Antibody Fv against a Sphingobium GCN5-related N-acetyltransferase

The binder covers the C-terminal stretch of a GCN5-related N-acetyltransferase family protein from Sphingobium. This surface consists of a short helical region and its flanking loops, with charged side chains, leucines and exposed backbone. Nothing here was tested in an assay: all structures and effects on binding are model predictions.

Target sequence: MDELQNVRDNEGEGRYELEGEGGTAIATYDRRDGALVFTHTQVPKALEGQGIASRLIAGALADVREKGLKVVPLCGFVAGYLDRHPEDQDLLALDAPG

Starting Fv: VH: QVQLVQSGAEVKKPGASVKVSCKASGYTITNYGMSWVRQAPGQGLEWMGVIYTDGSTNYAQKLQGRVTMTTDTSTSTAYMELRSLRSDDTAVYYCARSVARIFDVWGQGTTVTVSS VL: DIQMTQSPSSLSASVGDRVTITCRASEDISKYLSWYQQKPGKAPKLLIYAASNLLTGVPSRFSGSGSGTDFTLTISSLQPEDFATYYCQQSRSPPTFGQGTKLEIK

The two are predicted to dock like this:
Amino acid sequence: MDELQNVRDNEGEGRYELEGEGGTAIATYDRRDGALVFTHTQVPKALEGQGIASRLIAGALADVREKGLKVVPLCGFVAGYLDRHPEDQDLLALDAPG
Amino acid sequence: QVQLVQSGAEVKKPGASVKVSCKASGYTITNYGMSWVRQAPGQGLEWMGVIYTDGSTNYAQKLQGRVTMTTDTSTSTAYMELRSLRSDDTAVYYCARSVARIFDVWGQGTTVTVSS
Amino acid sequence: DIQMTQSPSSLSASVGDRVTITCRASEDISKYLSWYQQKPGKAPKLLIYAASNLLTGVPSRFSGSGSGTDFTLTISSLQPEDFATYYCQQSRSPPTFGQGTKLEIK
């Protein structure tokens, strides 16, 4: 839980960010009416193997829930996370608002 | 349009293997998990397993050791191979796009008949 | 595995009727339940996810409700094209389906 507090929404760049030693992991999204469409997730090589992608996505989804938004998972990391964490299914938008 | 198109019907003998293909179009296959679900004649639906976007898999316990699911991103095609076939493996086999264990797009189905 | 039990197993109804199909989970699945429609010789089609979220393009006469262990699919005014078998499916654990409810038009 406390680890999720370091995930921030960089609205200006359309991405969630998690800072670590040696770089920043990012999850990029497009904003649509009532939903965030996640398109790309990138973890710096220096941060691989530390569970950073899972922590980034967990924090991003917690923020999405707090903001009353939905998620369209067009990114493999986000889609895979949702498949392994069914408790976040209520956030899913299978038909992104257009 | 998002579409999943499966390979054609198969007739097999007990002990053989079958490999069913599922070609995806209208989306990037690595952005979603792919599940396989089968339906024996006159019966309900049975989930067989899923291949996740990172290539990892989760198989139904009763099929563990007999099933392999793979993807080929260069051809946008998912595969399901079922080995050591038995007559009770006779079914229609579906691929289905998976999001949070929800199946929003389905292939047309592939009939596999296992008979002596 | 979480067992899903549908009731009734089959049902006959007339065009215009309100139809209710129930689904019970063997343990608490929160709202992690989907409904599918399957016509003979066709693949299943997703209607509802997360217990009550209607997929775009599905007619508004379909609705879903429930949480925990008891769930309901309702068709408010039955149409001839709704003749099908309906399946519930839980997504809290490795997926399992109900045995199906065959809906026949009188």

Numbering is sequential along each chain. Antibody residues are marked VH or VL, and unmarked residues are the target's. Initially, VH CDR-H1 and CDR-H2 lie against Leu74 to Gly76, Asp83 and Arg84, and CDR-H3 reaches from Leu82 to Leu94. VL meets Pro86, Glu87, Gln89, Leu94 and Asp95. Each variant is built on and compared with the reference, the best design so far.

1. VH G33K + VH Y52T + VL Y49F is predicted to bind more weakly. In the reference, VH Gly33 sits at the edge of Asp83, VH Tyr52 rests against Asp83 and Arg84, and VL Tyr49 contacts Leu94 and hydrogen-bonds to its backbone. The variant cannot be placed reliably. Losing an aromatic ring or a hydroxyl could matter, as could crowding by lysine, but these effects are not separated.

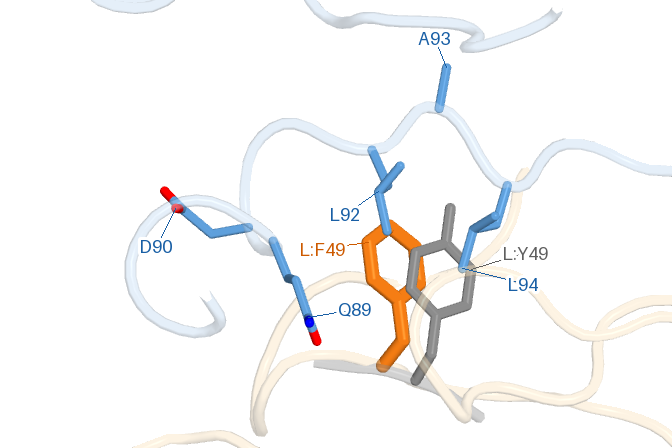
VL Y49F near target Gln89 and Leu92 to Leu94, with the old side chain gray, the new one orange and target residues blue. The close-ups each come from a single predicted structure, whose polar contacts are dashed; the text goes by what most predictions agree on, which may be fewer bonds.

2. With VL R92Q, predicted binding is weaker. The CDR-L3 arginine only grazes Pro86, yet with glutamine the model finds no dependable pose. So marginal a contact does not explain the result, though the positive charge might suit this acidic target.

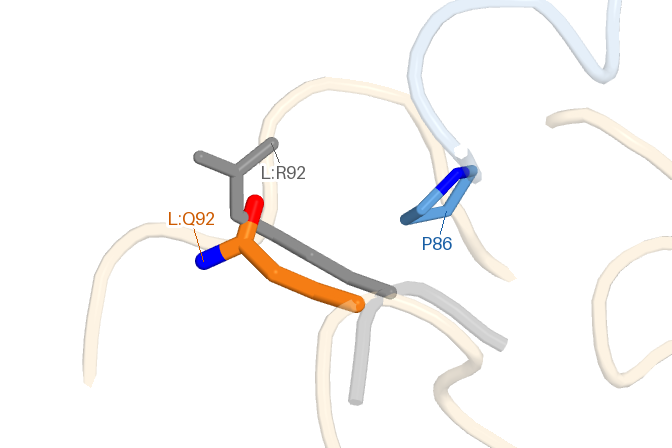
VL R92Q beside target Pro86.

3. VH T30L + VH I102Y + VL T56N is computed to be unfavorable. VH Thr30 lies at the fringe of Gly76, VH Ile102 brushes Gln89, Leu92 and Leu94, and VL Thr56 leans on Asp95. The variant's placement is uncertain. The larger side chains may not fit, but none can be blamed individually.

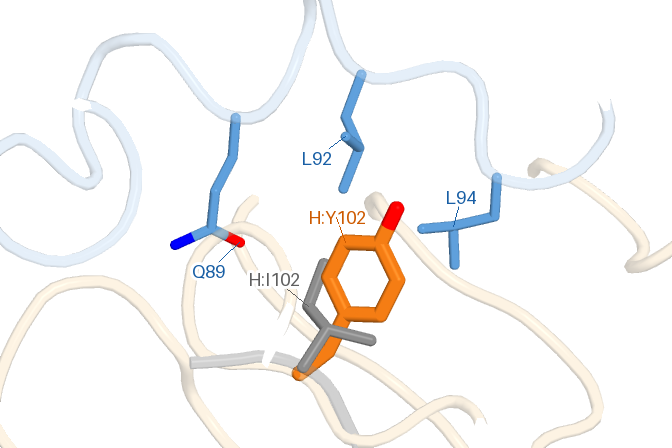
VH I102Y, overlaid on the earlier pose, with target Gln89, Leu92 and Leu94.

4. VL S91R makes the Fv less likely to bind, by the model. The CDR-L3 serine hydrogen-bonds to Gln89 through both backbone and side chain, and with arginine no convincing complex emerges. A long, charged side chain probably lacks room where a small hydroxyl fits.

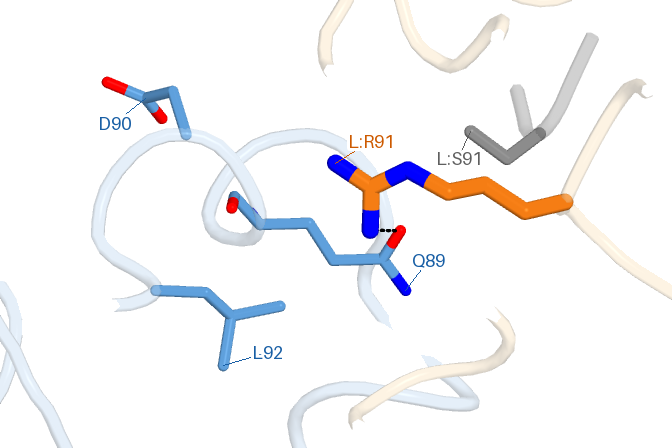
VL S91R with target Gln89, Asp90 and Leu92.

5. VL Y49F, now alone, is predicted to be harmful. Phenylalanine keeps the ring that meets Leu94 but lacks the hydroxyl that can bond to its backbone, and the pose becomes unreliable. That hydrogen bond, made from the framework, appears to help anchor the target's tail. The starting design remains the reference.

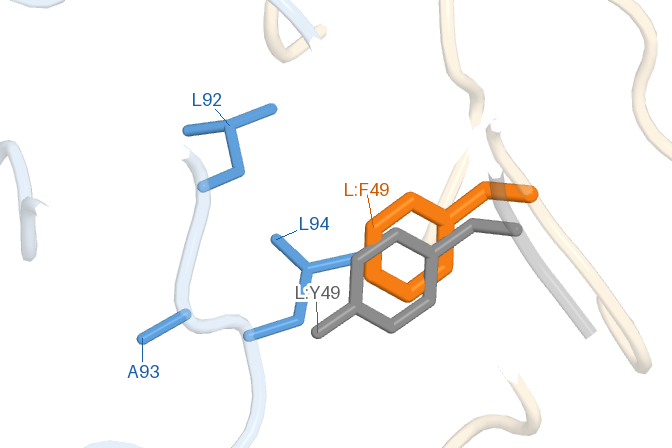
VL Y49F facing target Leu92, Ala93 and Leu94.

6. For VH G33S + VL Y32N + VL T56S, predicted binding is stronger. VH Ser33 adds a hydrogen bond to Asp83, which glycine only skirted. VL Tyr32 lay across Pro86, Glu87 and Gln89 and bonded to the Glu87 backbone; the smaller asparagine bonds to the Pro86 backbone and still touches Gln89. VL Ser56 contacts Ala96 in place of Asp95, and VL Tyr49 gains Leu92 and Ala93.

Meanwhile, VH Tyr52 and VH Asp54 lose Arg84, and VH Arg101 loses Pro86. A hydroxyl suits the Asp83 carboxylate and may contribute, but the credit belongs to the set. All three substitutions enter the reference.

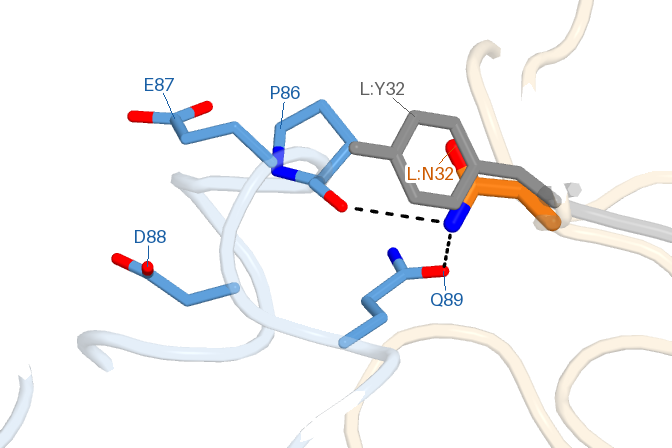
VL Y32N with target Pro86, Glu87, Asp88 and Gln89.

7. VL S91H is predicted to bind more weakly. Histidine lies against Gln89 and still hydrogen-bonds to it, and VL Arg92 settles against Pro86, but the bond from the backbone of VL position 91 disappears. Together with the arginine result, this suggests that a small residue suits the position better.

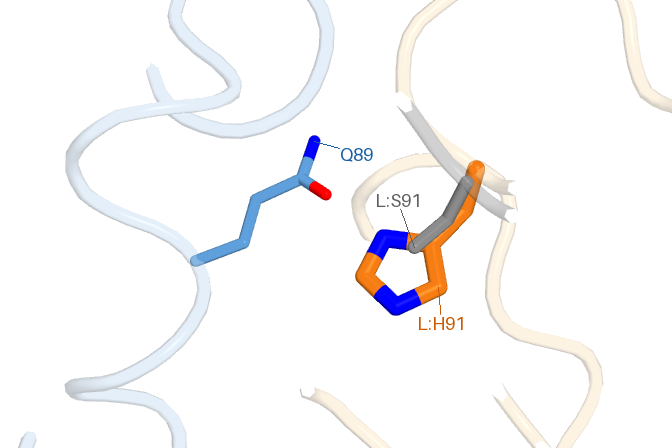
VL S91H beside target Gln89.

8. VH R101G + VH D104R + VL L55P is computed to be favorable. VH Asp104 was only loosely near Leu94 and Pro97, whereas arginine forms a salt bridge with Asp95. VH Gly101 gives up the bond to the Asp83 backbone, and VL Pro55 gives up leucine's contact with Leu94, just skimming Asp95.

Elsewhere, VH Tyr52 and the VH Asp54 salt bridge regain Arg84, and VH Asn31 bonds to the Gly76 backbone. Contacts of VH Val105 with Pro97, VL Tyr49 with Leu92 and VL Ser56 with Ala96 lapse. Turning a negative charge positive near Asp95 is a plausible cause of the gain, though it is not isolated. This variant becomes the reference.

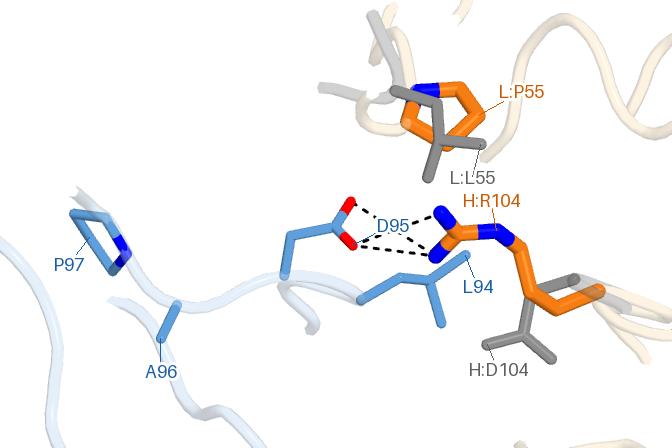
VL L55P and VH D104R along target Leu94 to Pro97.

9. With VL N32H + VL Y49R + VL A50D, the Fv is far less likely to bind, by the model. The changes replace VL Asn32 at Pro86, remove the VL Tyr49 ring and hydroxyl from Ala93 and Leu94, and put a carboxylate where VL Ala50 borders Gln89. No trustworthy pose results. Loss of the tyrosine is a suspect, given variant 5, but the others may contribute.

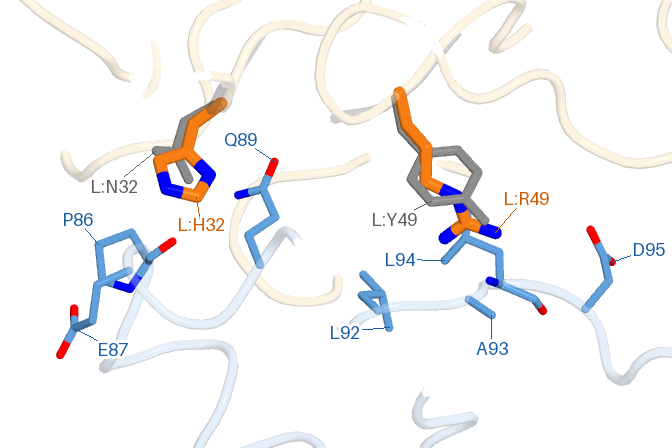
VL Y49R and VL N32H, overlaid on the earlier pose, with target Pro86, Glu87, Gln89 and Leu92 to Asp95.

10. VH R104G + VL N32K + VL S91G is predicted to be very harmful. The glycines remove the side chains that form the Asp95 salt bridge and a hydrogen bond to Gln89, while lysine replaces the asparagine bonded to the Pro86 backbone. The model cannot settle on a complex, perhaps because several polar anchors go at once.

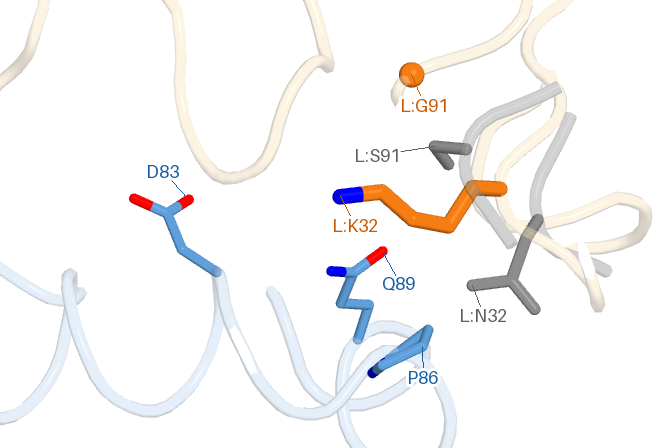
VL N32K and VL S91G with target Asp83, Pro86 and Gln89.

11. VL N32H by itself is predicted to bind more tightly. Histidine trades asparagine's bond to the Pro86 backbone for one to Gln89 and rests against both residues, while VH Ala100 loses touch with Leu82. A compact ring that can also hydrogen-bond seems to suit this proline and glutamine pair. The substitution is carried forward, and it suggests that the loss in variant 9 involves VL Y49R, VL A50D or both.

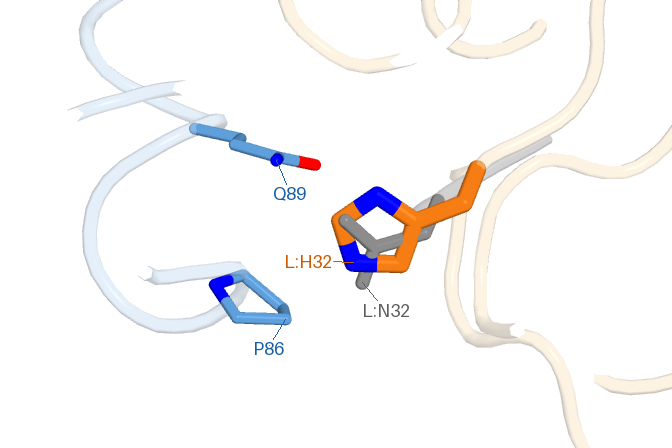
VL N32H against target Pro86 and Gln89.

12. For VL Y49F + VL S56H + VL R92Y, predicted binding is much weaker. VL Phe49 still meets Leu94 but makes no bond to its backbone. VL Ser56 in the reference bonds to Asp95 through backbone and side chain; histidine stays in contact but keeps only the backbone bond. VL Tyr92 has no lasting contact where arginine grazed Pro86. The missing hydroxyl bonds are a likely cause, although the shares are unknown.

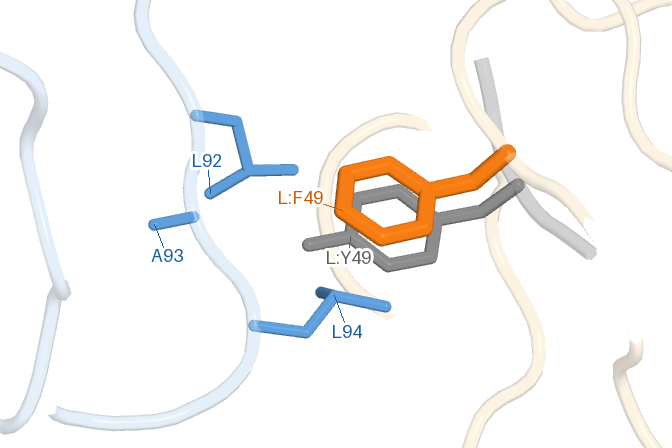
VL Y49F with target Leu92, Ala93 and Leu94.

13. VH Y52G + VH D54E + VH S98P is computed to be strongly unfavorable. None of the new residues holds the target, so the ring against Asp83 and Arg84, the Arg84 salt bridge and a light touch on Asp83 all go. Glutamate keeps the charge of VH Asp54 without keeping its bridge in this setting. The pose shifts: VH Asn31 loses its contacts with Leu74 to Gly76, while VH Val2 and VH Tyr27 meet the target's C-terminal end. These new contacts apparently do not compensate.

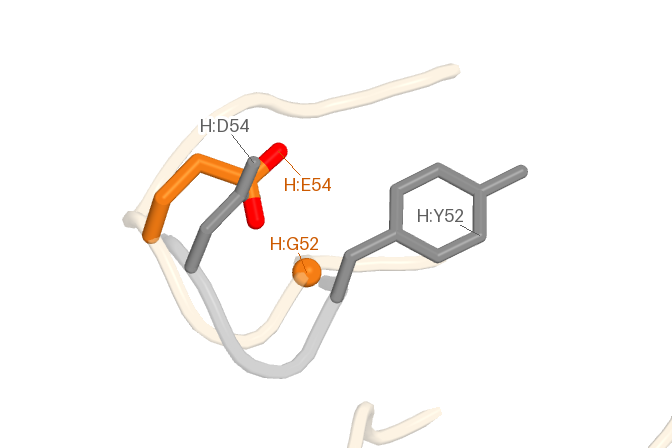
VH Y52G and VH D54E, with the old binder overlaid on the new pose and no target residue near enough to draw.

14. VH Y32K is predicted to bind much more weakly. In the reference, this CDR-H1 tyrosine hydrogen-bonds to the Pro73 backbone. Lysine only brushes Pro73 and Leu74, and neighboring VH Asn31 loses its bond to Gly76. The rigid ring probably positions the hydroxyl and steadies the loop in a way that flexible lysine cannot.

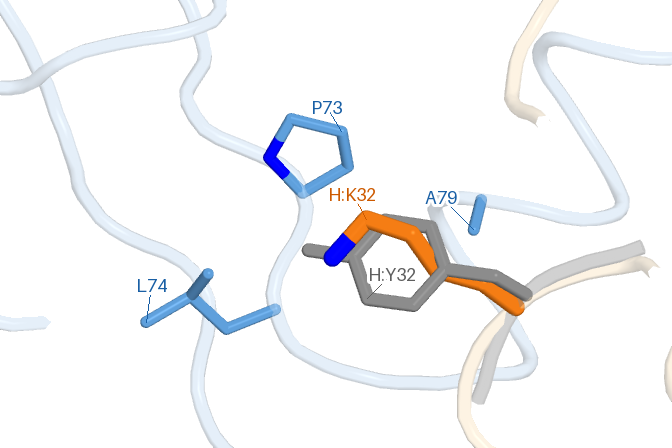
VH Y32K near target Pro73, Leu74 and Ala79.

15. VH Y52D leaves the Fv far less likely to bind, by the model. Tyrosine covers Asp83 and Arg84, and with aspartate the binding mode is unresolved. Although a carboxylate could pair with Arg84, it would also sit near Asp83 and VH Asp54. Threonine and glycine here also appear in weaker-scoring variants, so the missing ring may be the common factor.

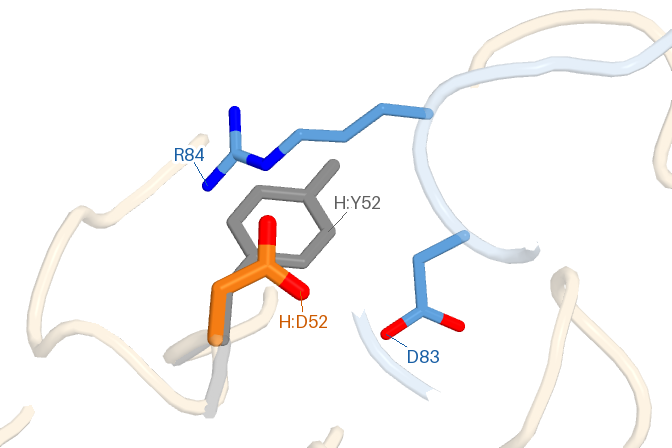
VH Y52D, overlaid on the earlier pose, with target Asp83 and Arg84.

The best design is variant 11, which carries VH G33S + R101G + D104R and VL Y32H + L55P + T56S relative to the start. Its predicted binding is much stronger than that of the starting Fv, and its interface is modelled with confidence.

Final Fv: VH: QVQLVQSGAEVKKPGASVKVSCKASGYTITNYSMSWVRQAPGQGLEWMGVIYTDGSTNYAQKLQGRVTMTTDTSTSTAYMELRSLRSDDTAVYYCARSVAGIFRVWGQGTTVTVSS VL: DIQMTQSPSSLSASVGDRVTITCRASEDISKHLSWYQQKPGKAPKLLIYAASNLPSGVPSRFSGSGSGTDFTLTISSLQPEDFATYYCQQSRSPPTFGQGTKLEIK

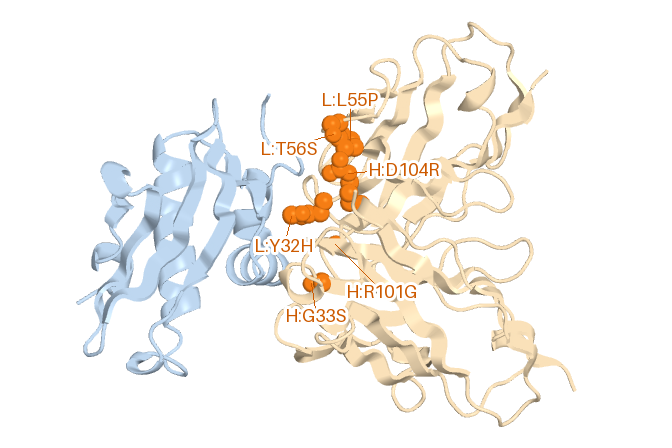
The final complex, with the target pale blue, the binder pale orange and side chains changed from the start as orange spheres.

The predictions favor a binder that hydrogen-bonds to exposed backbone on both sides of the helical region. VH Asn31, VH Tyr32 and VH Thr53 serve Pro73 to Gly76, and VL Tyr49 serves Leu94; both tyrosines are supported by single substitutions. Asp83 and Arg84 suit an aromatic cover at VH 52, with serine at VH 33 and aspartate at VH 54 as polar partners. Pro86 and Gln89 favor histidine over asparagine at VL 32. Asp95 pairs with arginine at VH 104 and serine at VL 56, although these, like VH Ser33, were only introduced in combination.

The predictions argue against removing the VL Tyr49 hydroxyl, replacing the rings at VH 32 or VH 52 with charged side chains, and enlarging VL Ser91. They also favor keeping VL Arg92, even though it makes little direct contact.